Scientist: The target is bacterial NADH-quinone oxidoreductase subunit C: MTIALSGRKIAGKLQEQFPGSIVQSDESSLLVKSEHLLAIATFLKTTPGFDFDYLTSVTAVDYRDYFELVYHLISIEHNHSLVLKVRCHDRENPTVPSVVGVWRGADFQEREIYDLMGIKFEGHPNLKRIVLWEGFQGHPLRKEYKGIYK

The starting minibinder is: MREELDEAAERFRELVEEGPSVEVPEQYPLVRALIIALKEDIDEDDEEEQQELLELAVELYRLLAAHTEEYDAQQ

Predicted structure:
């Protein structure tokens, strides 16, 4: 059973290392600015005592005013978990940094989000559709999507 | 392989229906892996099977996203 770490406690450490990077924090999660995501991800993975070495999943949610990406992180050694979030407010050309360089398990998950939601991951080595076919028009999981799946 | 996907999808739906849980995003990777493997195995010219897989993939990701949204709201 994984022990969920408090986002507020982790935020305290991150504010020391990355001033101004924290948007919100609570007992269950931590929301950071997207421009700090890659540095924060690297810190969480490599810093002794944190050692978040496993990305369980990344999920995109369309809140209409913005997209939110939710990263579920686990430290296998410490048996603890953290929910890390970023928001993307640009609906026309939504882009966030890729974390493939931090967790290789992000590769197909970022492609899935790109495919279904239309969010680009800057620095992803092979960002292309993985579920939908190449000629498919649009991104069916966006809330404004009105097309037919053909 | 399709039977394995259908079983994993049903377990995933049941897990989502139980309410907000970290188990949902923990179990979705198995579903994703099966969808990707089956997509690679399906004949490109089999439009019906391609469409059925697409509809399942969209359904399951929508469940994942809705669950994530509900979990957020409870924070």
């Amino acid at each position: 059973m994984t022990i969920a770490l408090s986002g507020r406690k982790i935020a305290g450490k991150l504010q020391e290392q990355f001033p101004g990077s924290i948007v919100q924090s609570d007992e269950s999660s931590l929301l950071v600015k997207s421009e700090h995501l890659l540095a924060i991800a690297t810190f969480l993975k490599t810093t002794p005592g944190f050692d978040f070495d496993y990305l369980t999943s990344v999920t995109a949610v369309d809140y209409r005013d913005y997209f939110e990406l939710v990263y579920h992180l686990i430290s296998i050694e410490h048996n603890h978990s953290l929910v890390l979030k970023v928001r993307c407010h640009d609906r026309e050309n939504p882009t966030v940094p890729s974390v493939v360089g931090v967790w290789r398990g992000a590769d197909f998950q970022e492609r899935e989000i790109y495919d279904l939601m239309g969010i680009k991951f800057e620095g992803h080595p092979n960002l292309k559709r993985i579920v939908l076919w190449e000629g498919f028009q649009g991104h069916p999981l966006r809330k404004e999507y009105k097309g037919i799946y053909k | 392989m399709r039977e394995e996907l259908d079983e994993a999808a049903e377990r995933f739906r049941e897990l989502v229906e139980e309410g907000p849980s970290v188990e949902v995003p923990e179990q979705y990777p198995l579903v994703r892996a099966l969808i990707i493997a089956l997509k690679e195995d399906i004949d490109e010219d089999d439009e019906e099977e391609q469409q059925e897989l697409l509809e399942l993939a969209v359904e399951l990701y929508r469940l994942l996203a809705a669950h994530t949204e509900e979990y957020d709201a409870q924070q």

Colleague: Every structure and binding outcome here is computed, not measured.

Scientist: I'm tempted to drop the binder mutant p.Gln51Tyr + p.Ala65Ile from the panel. Would that mean missing a better binder?

Colleague: Yes, keep it; it's predicted to bind better and becomes the reference, our running best. Gln51 hydrogen-bonds to the backbone of target Tyr149, whereas tyrosine packs against both that residue and target Trp133. Ala65 only grazes the target, but isoleucine rests on its Val61. Added hydrophobic contact probably helps, though either mutation could be responsible.

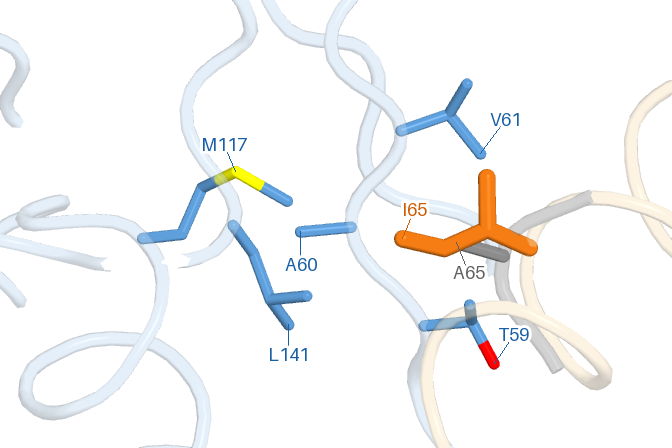
The p.Ala65Ile site near target Thr59, Ala60 and Val61, with the old side chain gray, the new one orange and target residues blue. These views use one predicted model apiece and draw its polar contacts as dashes; the text goes by what most predictions agree on, which may be fewer bonds.

Scientist: What does p.Gln75His do to the binder's affinity for the target?

Colleague: Lowers it, by prediction. Both side chains touch target Ser28, and the mutant adds a backbone hydrogen bond there. Farther away, however, binder Val58 and Arg62 lose hold of target Pro140, which may outweigh the local gain.

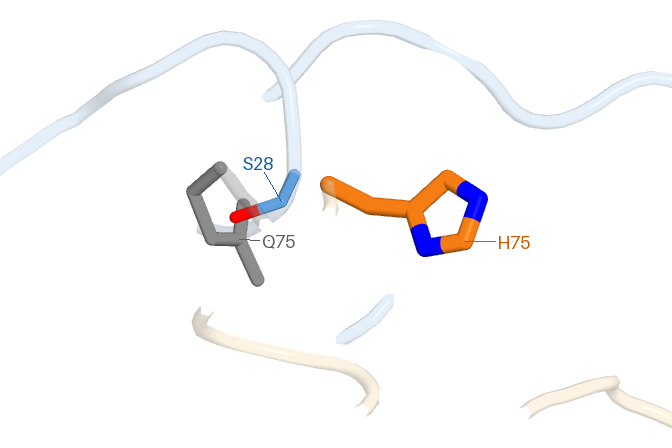
The p.Gln75His site beside target Ser28, with the old binder laid onto the new pose.

Scientist: Quick sanity check on p.Gln50Arg: gain, loss, or wash?

Colleague: A predicted gain, so this is the new reference. Like glutamine, arginine lies against target Trp133, and a long cationic side chain may suit that aromatic face better. Elsewhere, binder Arg32 gains a hydrogen bond to target Gln109, while binder Tyr61 leaves target Leu116.

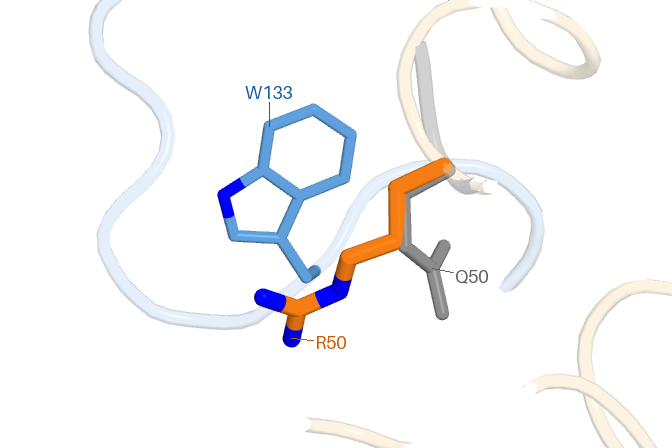
The p.Gln50Arg site beside target Trp133.

Scientist: Does p.Arg32His + p.Leu54Trp + p.Glu55Arg improve binding to the target?

Colleague: No, it makes modelled binding worse. His32 hydrogen-bonds to target Glu112 but lacks arginine's salt bridge. Trp54 trades leucine's contacts with target Phe136 and Tyr149 for Val131 and Trp133. Glu55 lies against target Tyr149 and Lys150, whereas arginine finds no steady partner, perhaps repelled by the lysine. Any of these could cost affinity.

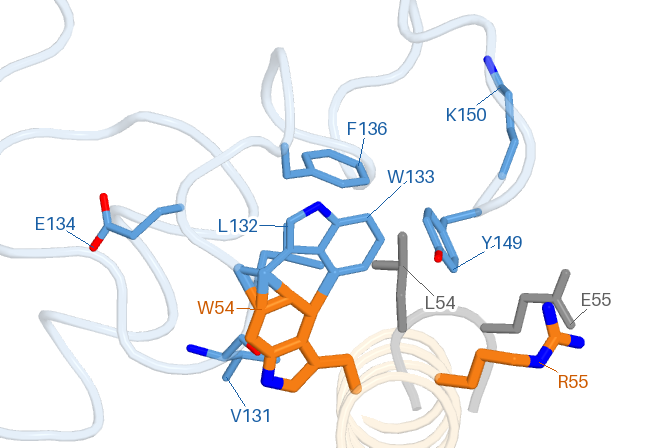
The p.Leu54Trp + p.Glu55Arg sites near target Val131, Trp133, Phe136, Tyr149 and Lys150.

Scientist: Give me a call on p.Leu64His: keep, cut, or indifferent?

Colleague: Cut; predicted binding worsens. Histidine still meets target Thr59, but a polar ring may fit there less well than leucine. Other contacts shuffle too, with binder Pro25 and Glu26 losing target His72 and Thr56, respectively.

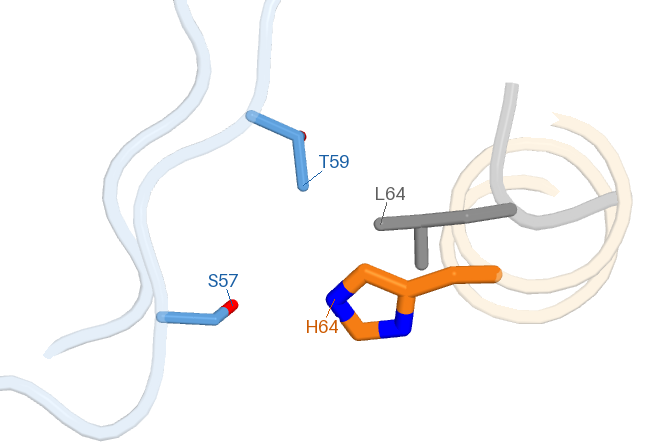
The p.Leu64His site near target Ser57 and Thr59.

Scientist: Would dropping p.Lys39Ala + p.Leu64Pro mean missing a better binder?

Colleague: No, drop it; predicted binding falls sharply, and the binder shifts on the target. Alanine gives up most of lysine's packing on target Ile130 and Val131. Proline scarcely reaches target Thr59 and, lacking a backbone amide hydrogen, may also distort the binder's third helix.

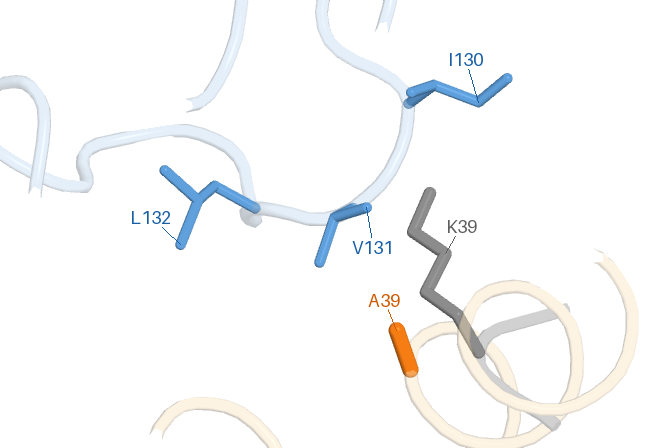
The p.Lys39Ala site near target Ile130, Val131 and Leu132.

Scientist: What does p.Pro25Phe do to affinity?

Colleague: Raises it in the prediction, and we carry it forward. Proline already touches target His72, but phenylalanine offers that ring a broad aromatic surface, a plausible benefit. Binder Glu69 and Asp72 also gain hydrogen bonds to target Tyr63 and His72, although binder Ile36 slips off target Phe108.

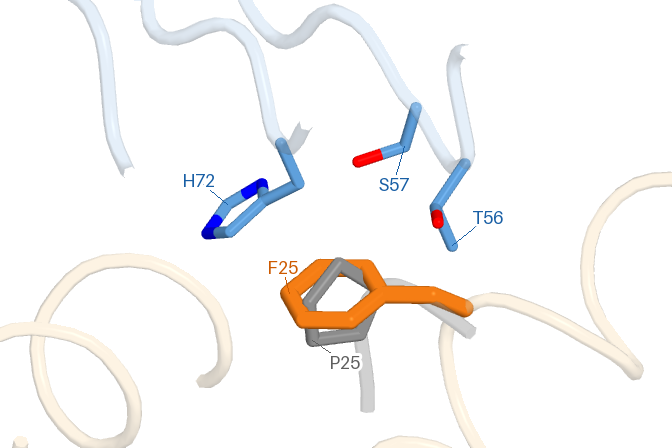
The p.Pro25Phe site near target Thr56, Ser57 and His72.

Scientist: Quick check on p.Ile35Asn: gain, loss, or wash?

Colleague: A large predicted loss. Isoleucine sits against target Val131, and with asparagine the binder has no reliable placement, so I can't describe new contacts. A polar amide presumably suits this hydrophobic spot poorly.

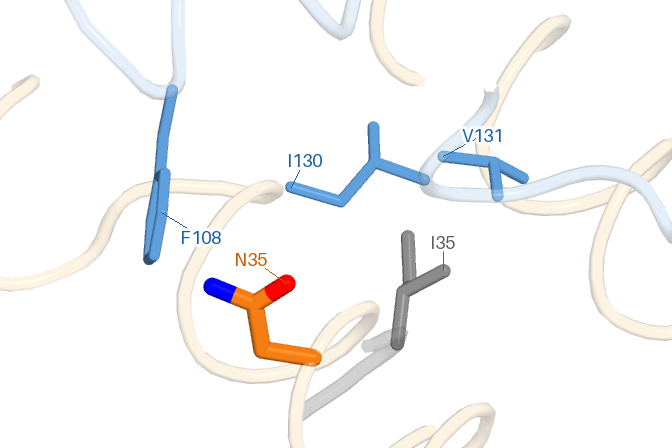
The p.Ile35Asn site near target Phe108, Ile130 and Val131, with the mutant laid onto the earlier pose.

Scientist: Does p.Lys39Arg improve binding?

Colleague: No, it's predicted to be roughly neutral, so lysine stays. Arginine keeps the contact with target Val131, adds Ile130 and hydrogen-bonds to the Leu132 backbone. Those additions bring no clear benefit; perhaps either long side chain covers this loop adequately.

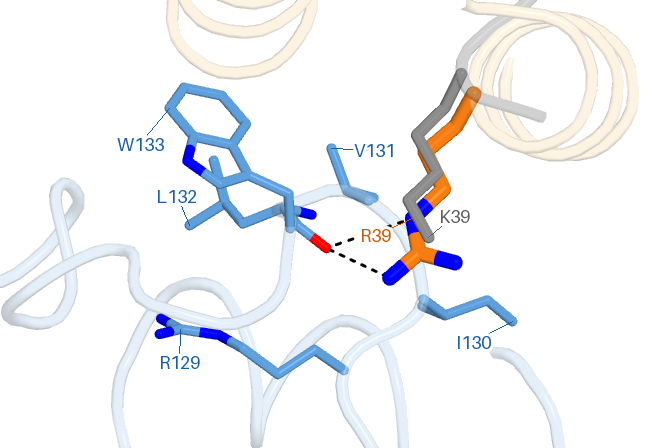
The p.Lys39Arg site near target Ile130, Val131 and Leu132.

Scientist: Your call on p.Glu47Lys + p.Tyr61His + p.Ile65Ala: keep, cut, or indifferent?

Colleague: Cut; computed binding is far worse. Binder position 47 has no steady contact either way. His61 hydrogen-bonds to target Glu112 but loses tyrosine's packing on target Thr59 and its bond to the Ala60 backbone. Ala65 largely lets go of target Val61. My inference is that the smaller side chains leave this strand poorly covered.

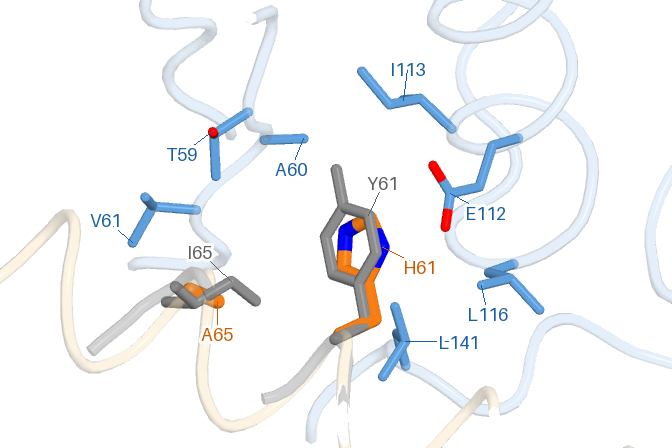
The p.Tyr61His + p.Ile65Ala sites near target Thr59, Ala60, Val61 and Glu112.

Scientist: I'm tempted to drop p.Arg50Lys. Would I miss a better binder?

Colleague: No, it's expected to bind about the same, and we retain arginine. Lysine also lies against target Trp133, consistent with either long, positive side chain suiting that ring.

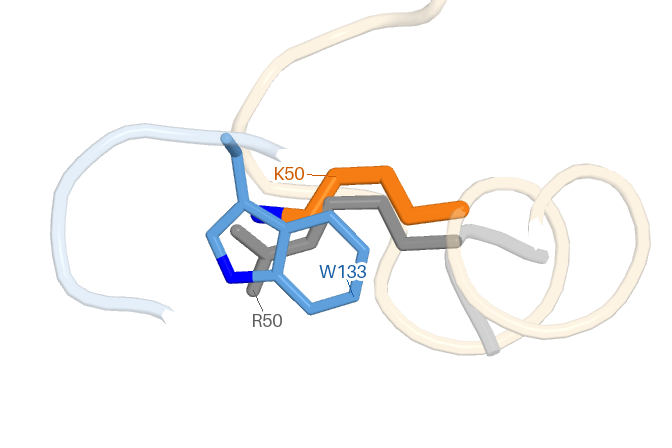
The p.Arg50Lys site beside target Trp133.

Scientist: What does p.Asp72Ile do to affinity for the target?

Colleague: Raises the predicted affinity, giving us a new reference. Aspartate's hydrogen bond to target His72 goes, but isoleucine nestles against target Val70 and Val83 while its backbone bonds to target Ser28. Those valines probably prefer a hydrocarbon neighbor to a carboxylate.

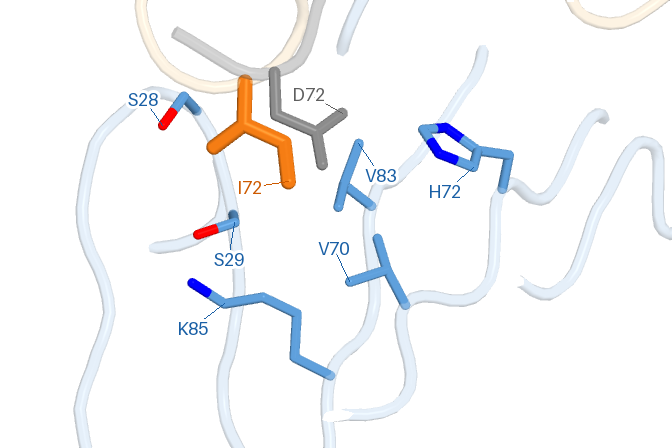
The p.Asp72Ile site near target Ser28, Val70, His72 and Val83.

Scientist: And p.Arg62Met + p.Leu64Thr + p.Ile72Met: gain, loss, or wash?

Colleague: A large loss in the prediction. Met62 packs on target Leu141, which arginine only brushes. Met72 keeps isoleucine's contacts and adds target Lys85. Thr64, though, nearly loses target Thr59. I suspect that one, since replacing Leu64 has accompanied earlier declines, but this mutant doesn't isolate it.

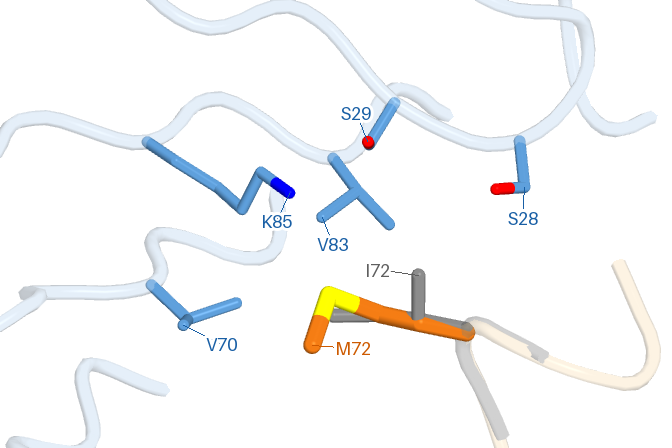
The p.Ile72Met site near target Ser28, Val70, Val83 and Lys85.

Scientist: Does p.Lys39Asp + p.Tyr61Val + p.Glu69Gln improve binding?

Colleague: No, it makes predicted binding much worse. Short Asp39 hardly reaches target Ile130 and Val131. Val61 in the binder touches target Leu116 and Leu141, but gives up tyrosine's contacts with Thr59, Ala60 and Glu112. Gln69 preserves the hydrogen bond to target Tyr63, so lost reach at binder positions 39 and 61 seems the likelier cause.

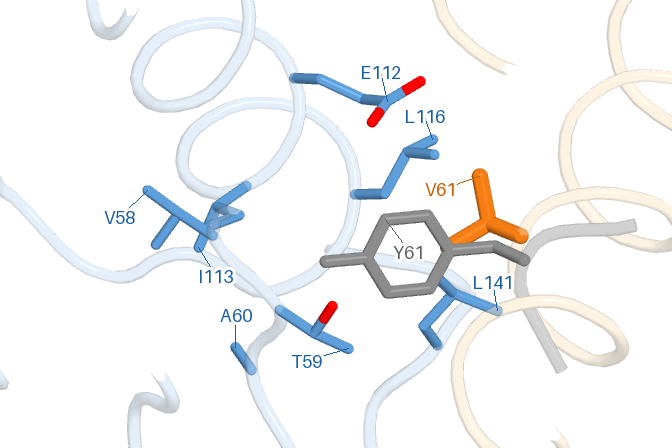
The p.Tyr61Val site near target Thr59, Ala60, Glu112, Leu116 and Leu141.

Scientist: Give me a call on p.Ile65Ala alone: keep, cut, or indifferent?

Colleague: Cut; modelled binding worsens. Alanine is too short to maintain isoleucine's packing on target Val61, and binder Phe25 also loses target Ser57. This isolates a benefit from Ile65, probably through filling space against the target's strand.

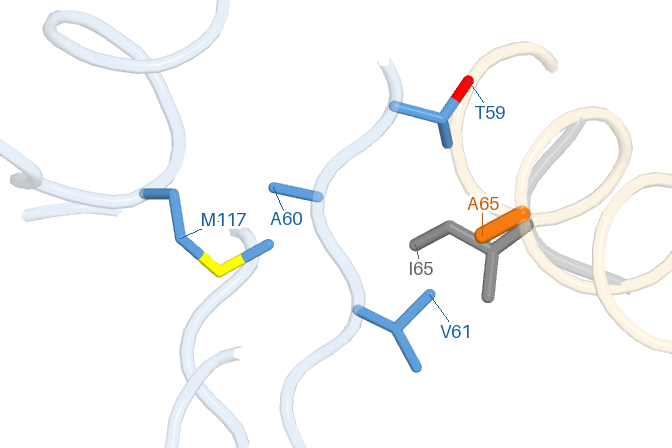
The p.Ile65Ala site near target Thr59, Ala60 and Val61.

Scientist: Now that the reference carries Ile72, would dropping p.Lys39Arg mean missing a better binder?

Colleague: No, predicted binding is about the same, so lysine remains. Both side chains cover target Ile130 and Val131, and arginine again bonds to the Leu132 backbone. An extra hydrogen bond needn't pay, possibly because it replaces one to water.

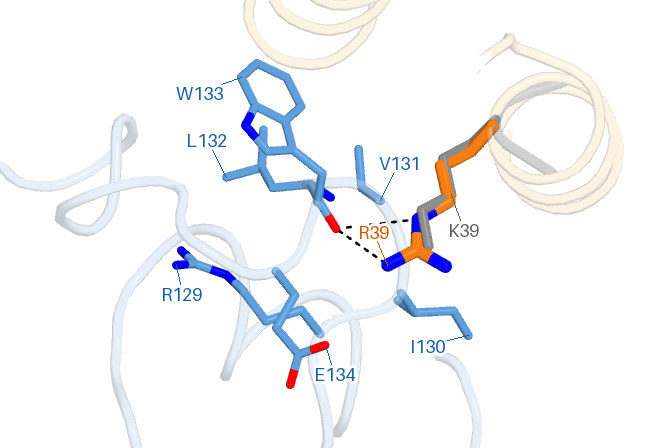
The p.Lys39Arg site beside the target loop from Arg129 to Glu134.

Scientist: What does p.Pro29His + p.Leu54Met + p.Thr68Glu do to affinity?

Colleague: Raises it, by prediction, and this becomes the reference. His29 hydrogen-bonds to the backbone of target Thr56, where proline has no steady contact. Met54 keeps target Leu132 and Phe136 while exchanging Tyr149 for Pro140. Glu68 retains threonine's packing and adds hydrogen bonds to target Thr59 and His72, though binder Glu69 loses target Tyr63. The new polar pairings may help, but the credit can't be divided.

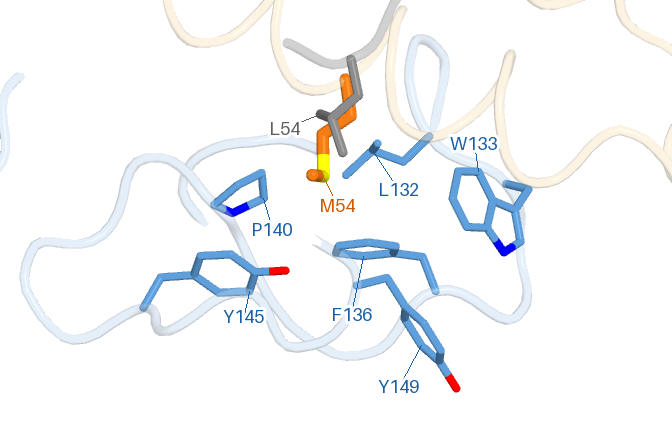
The p.Leu54Met site near target Leu132, Phe136, Pro140 and Tyr149.

Scientist: Sanity check on p.Tyr28Lys + p.Tyr51Phe + p.Tyr61His: gain, loss, or wash?

Colleague: A predicted loss. Lys28 forms a salt bridge with target Glu112 in place of tyrosine's hydrogen bond and packing. Phe51 moves from target Trp133 and Phe136 to Ile148 and Tyr149. His61 again lacks the contacts with target Thr59 and Ala60. The salt bridge apparently can't make up for what the tyrosines collectively provide.

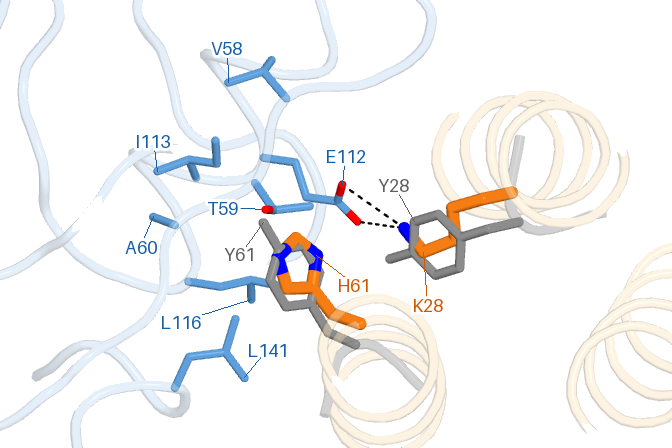
The p.Tyr28Lys + p.Tyr61His sites near target Thr59, Ala60, Glu112 and Leu141.

Scientist: Does p.Tyr28Asn + p.Tyr71Lys improve binding to the target?

Colleague: No, computed binding is far worse. Asn28 loses tyrosine's hold on target Glu112, and Lys71 only skims target His72, where tyrosine packs. Binder Ile72 also comes away from target His72 and Val83. Removing the rings probably weakens both patches.

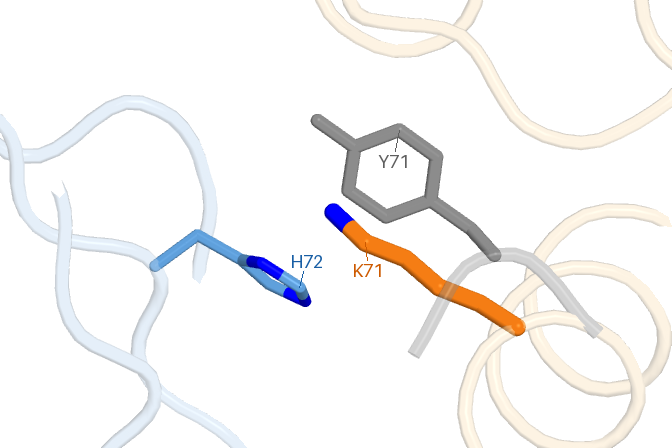
The p.Tyr71Lys site beside target His72.

Scientist: Which design comes out best overall?

Colleague: The one carrying p.Pro25Phe + p.Pro29His + p.Gln50Arg + p.Gln51Tyr + p.Leu54Met + p.Ala65Ile + p.Thr68Glu + p.Asp72Ile. It has a confidently modelled interface and is predicted to bind far better than the start.

Its sequence is: MREELDEAAERFRELVEEGPSVEVFEQYHLVRALIIALKEDIDEDDEEERYELMELAVELYRLLIAHEEEYIAQQ

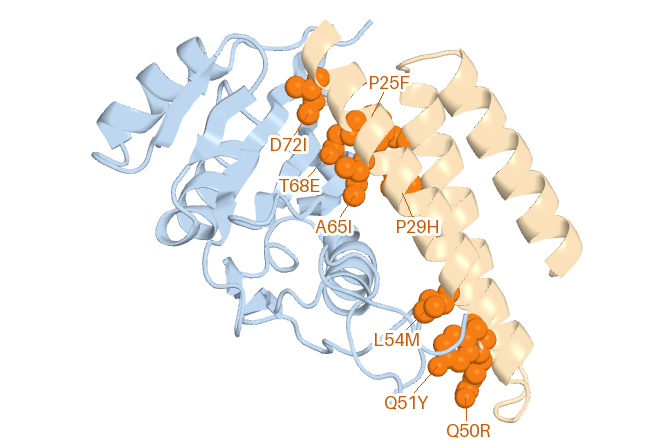
The final complex, with the target pale blue, the binder pale orange and side chains that differ from the start as orange spheres.

Scientist: So what does this target want from a binder?

Colleague: The predictions favor broad hydrophobic coverage by the binder's second and third helices, supported by hydrogen bonds. Along the target's strands, single mutations support binder Phe25 against His72, Leu64 against Thr59, Ile65 against Val61 and Ile72 near Val83. At the target loop from Ile130 to Phe136, they favor hydrophobic binder Ile35 and arginine or lysine at 50, with either of those also serving at 39.

The evidence for the rest comes from combined mutations. Binder Tyr28, Arg32 and Tyr61 surround target Glu112, with Tyr61 also reaching the Ala60 backbone. Binder Tyr51 and Met54 cover target Phe136, while binder His29, Glu68 and Tyr71 add hydrogen bonds or ring packing around target Thr56, Thr59 and His72.

The predictions argue against polar replacements at binder positions 35 and 64, alanine at 65 and histidine at 75. Less directly, they disfavor proline at 64, short side chains at 39 and giving up the tyrosines at 28, 61 and 71.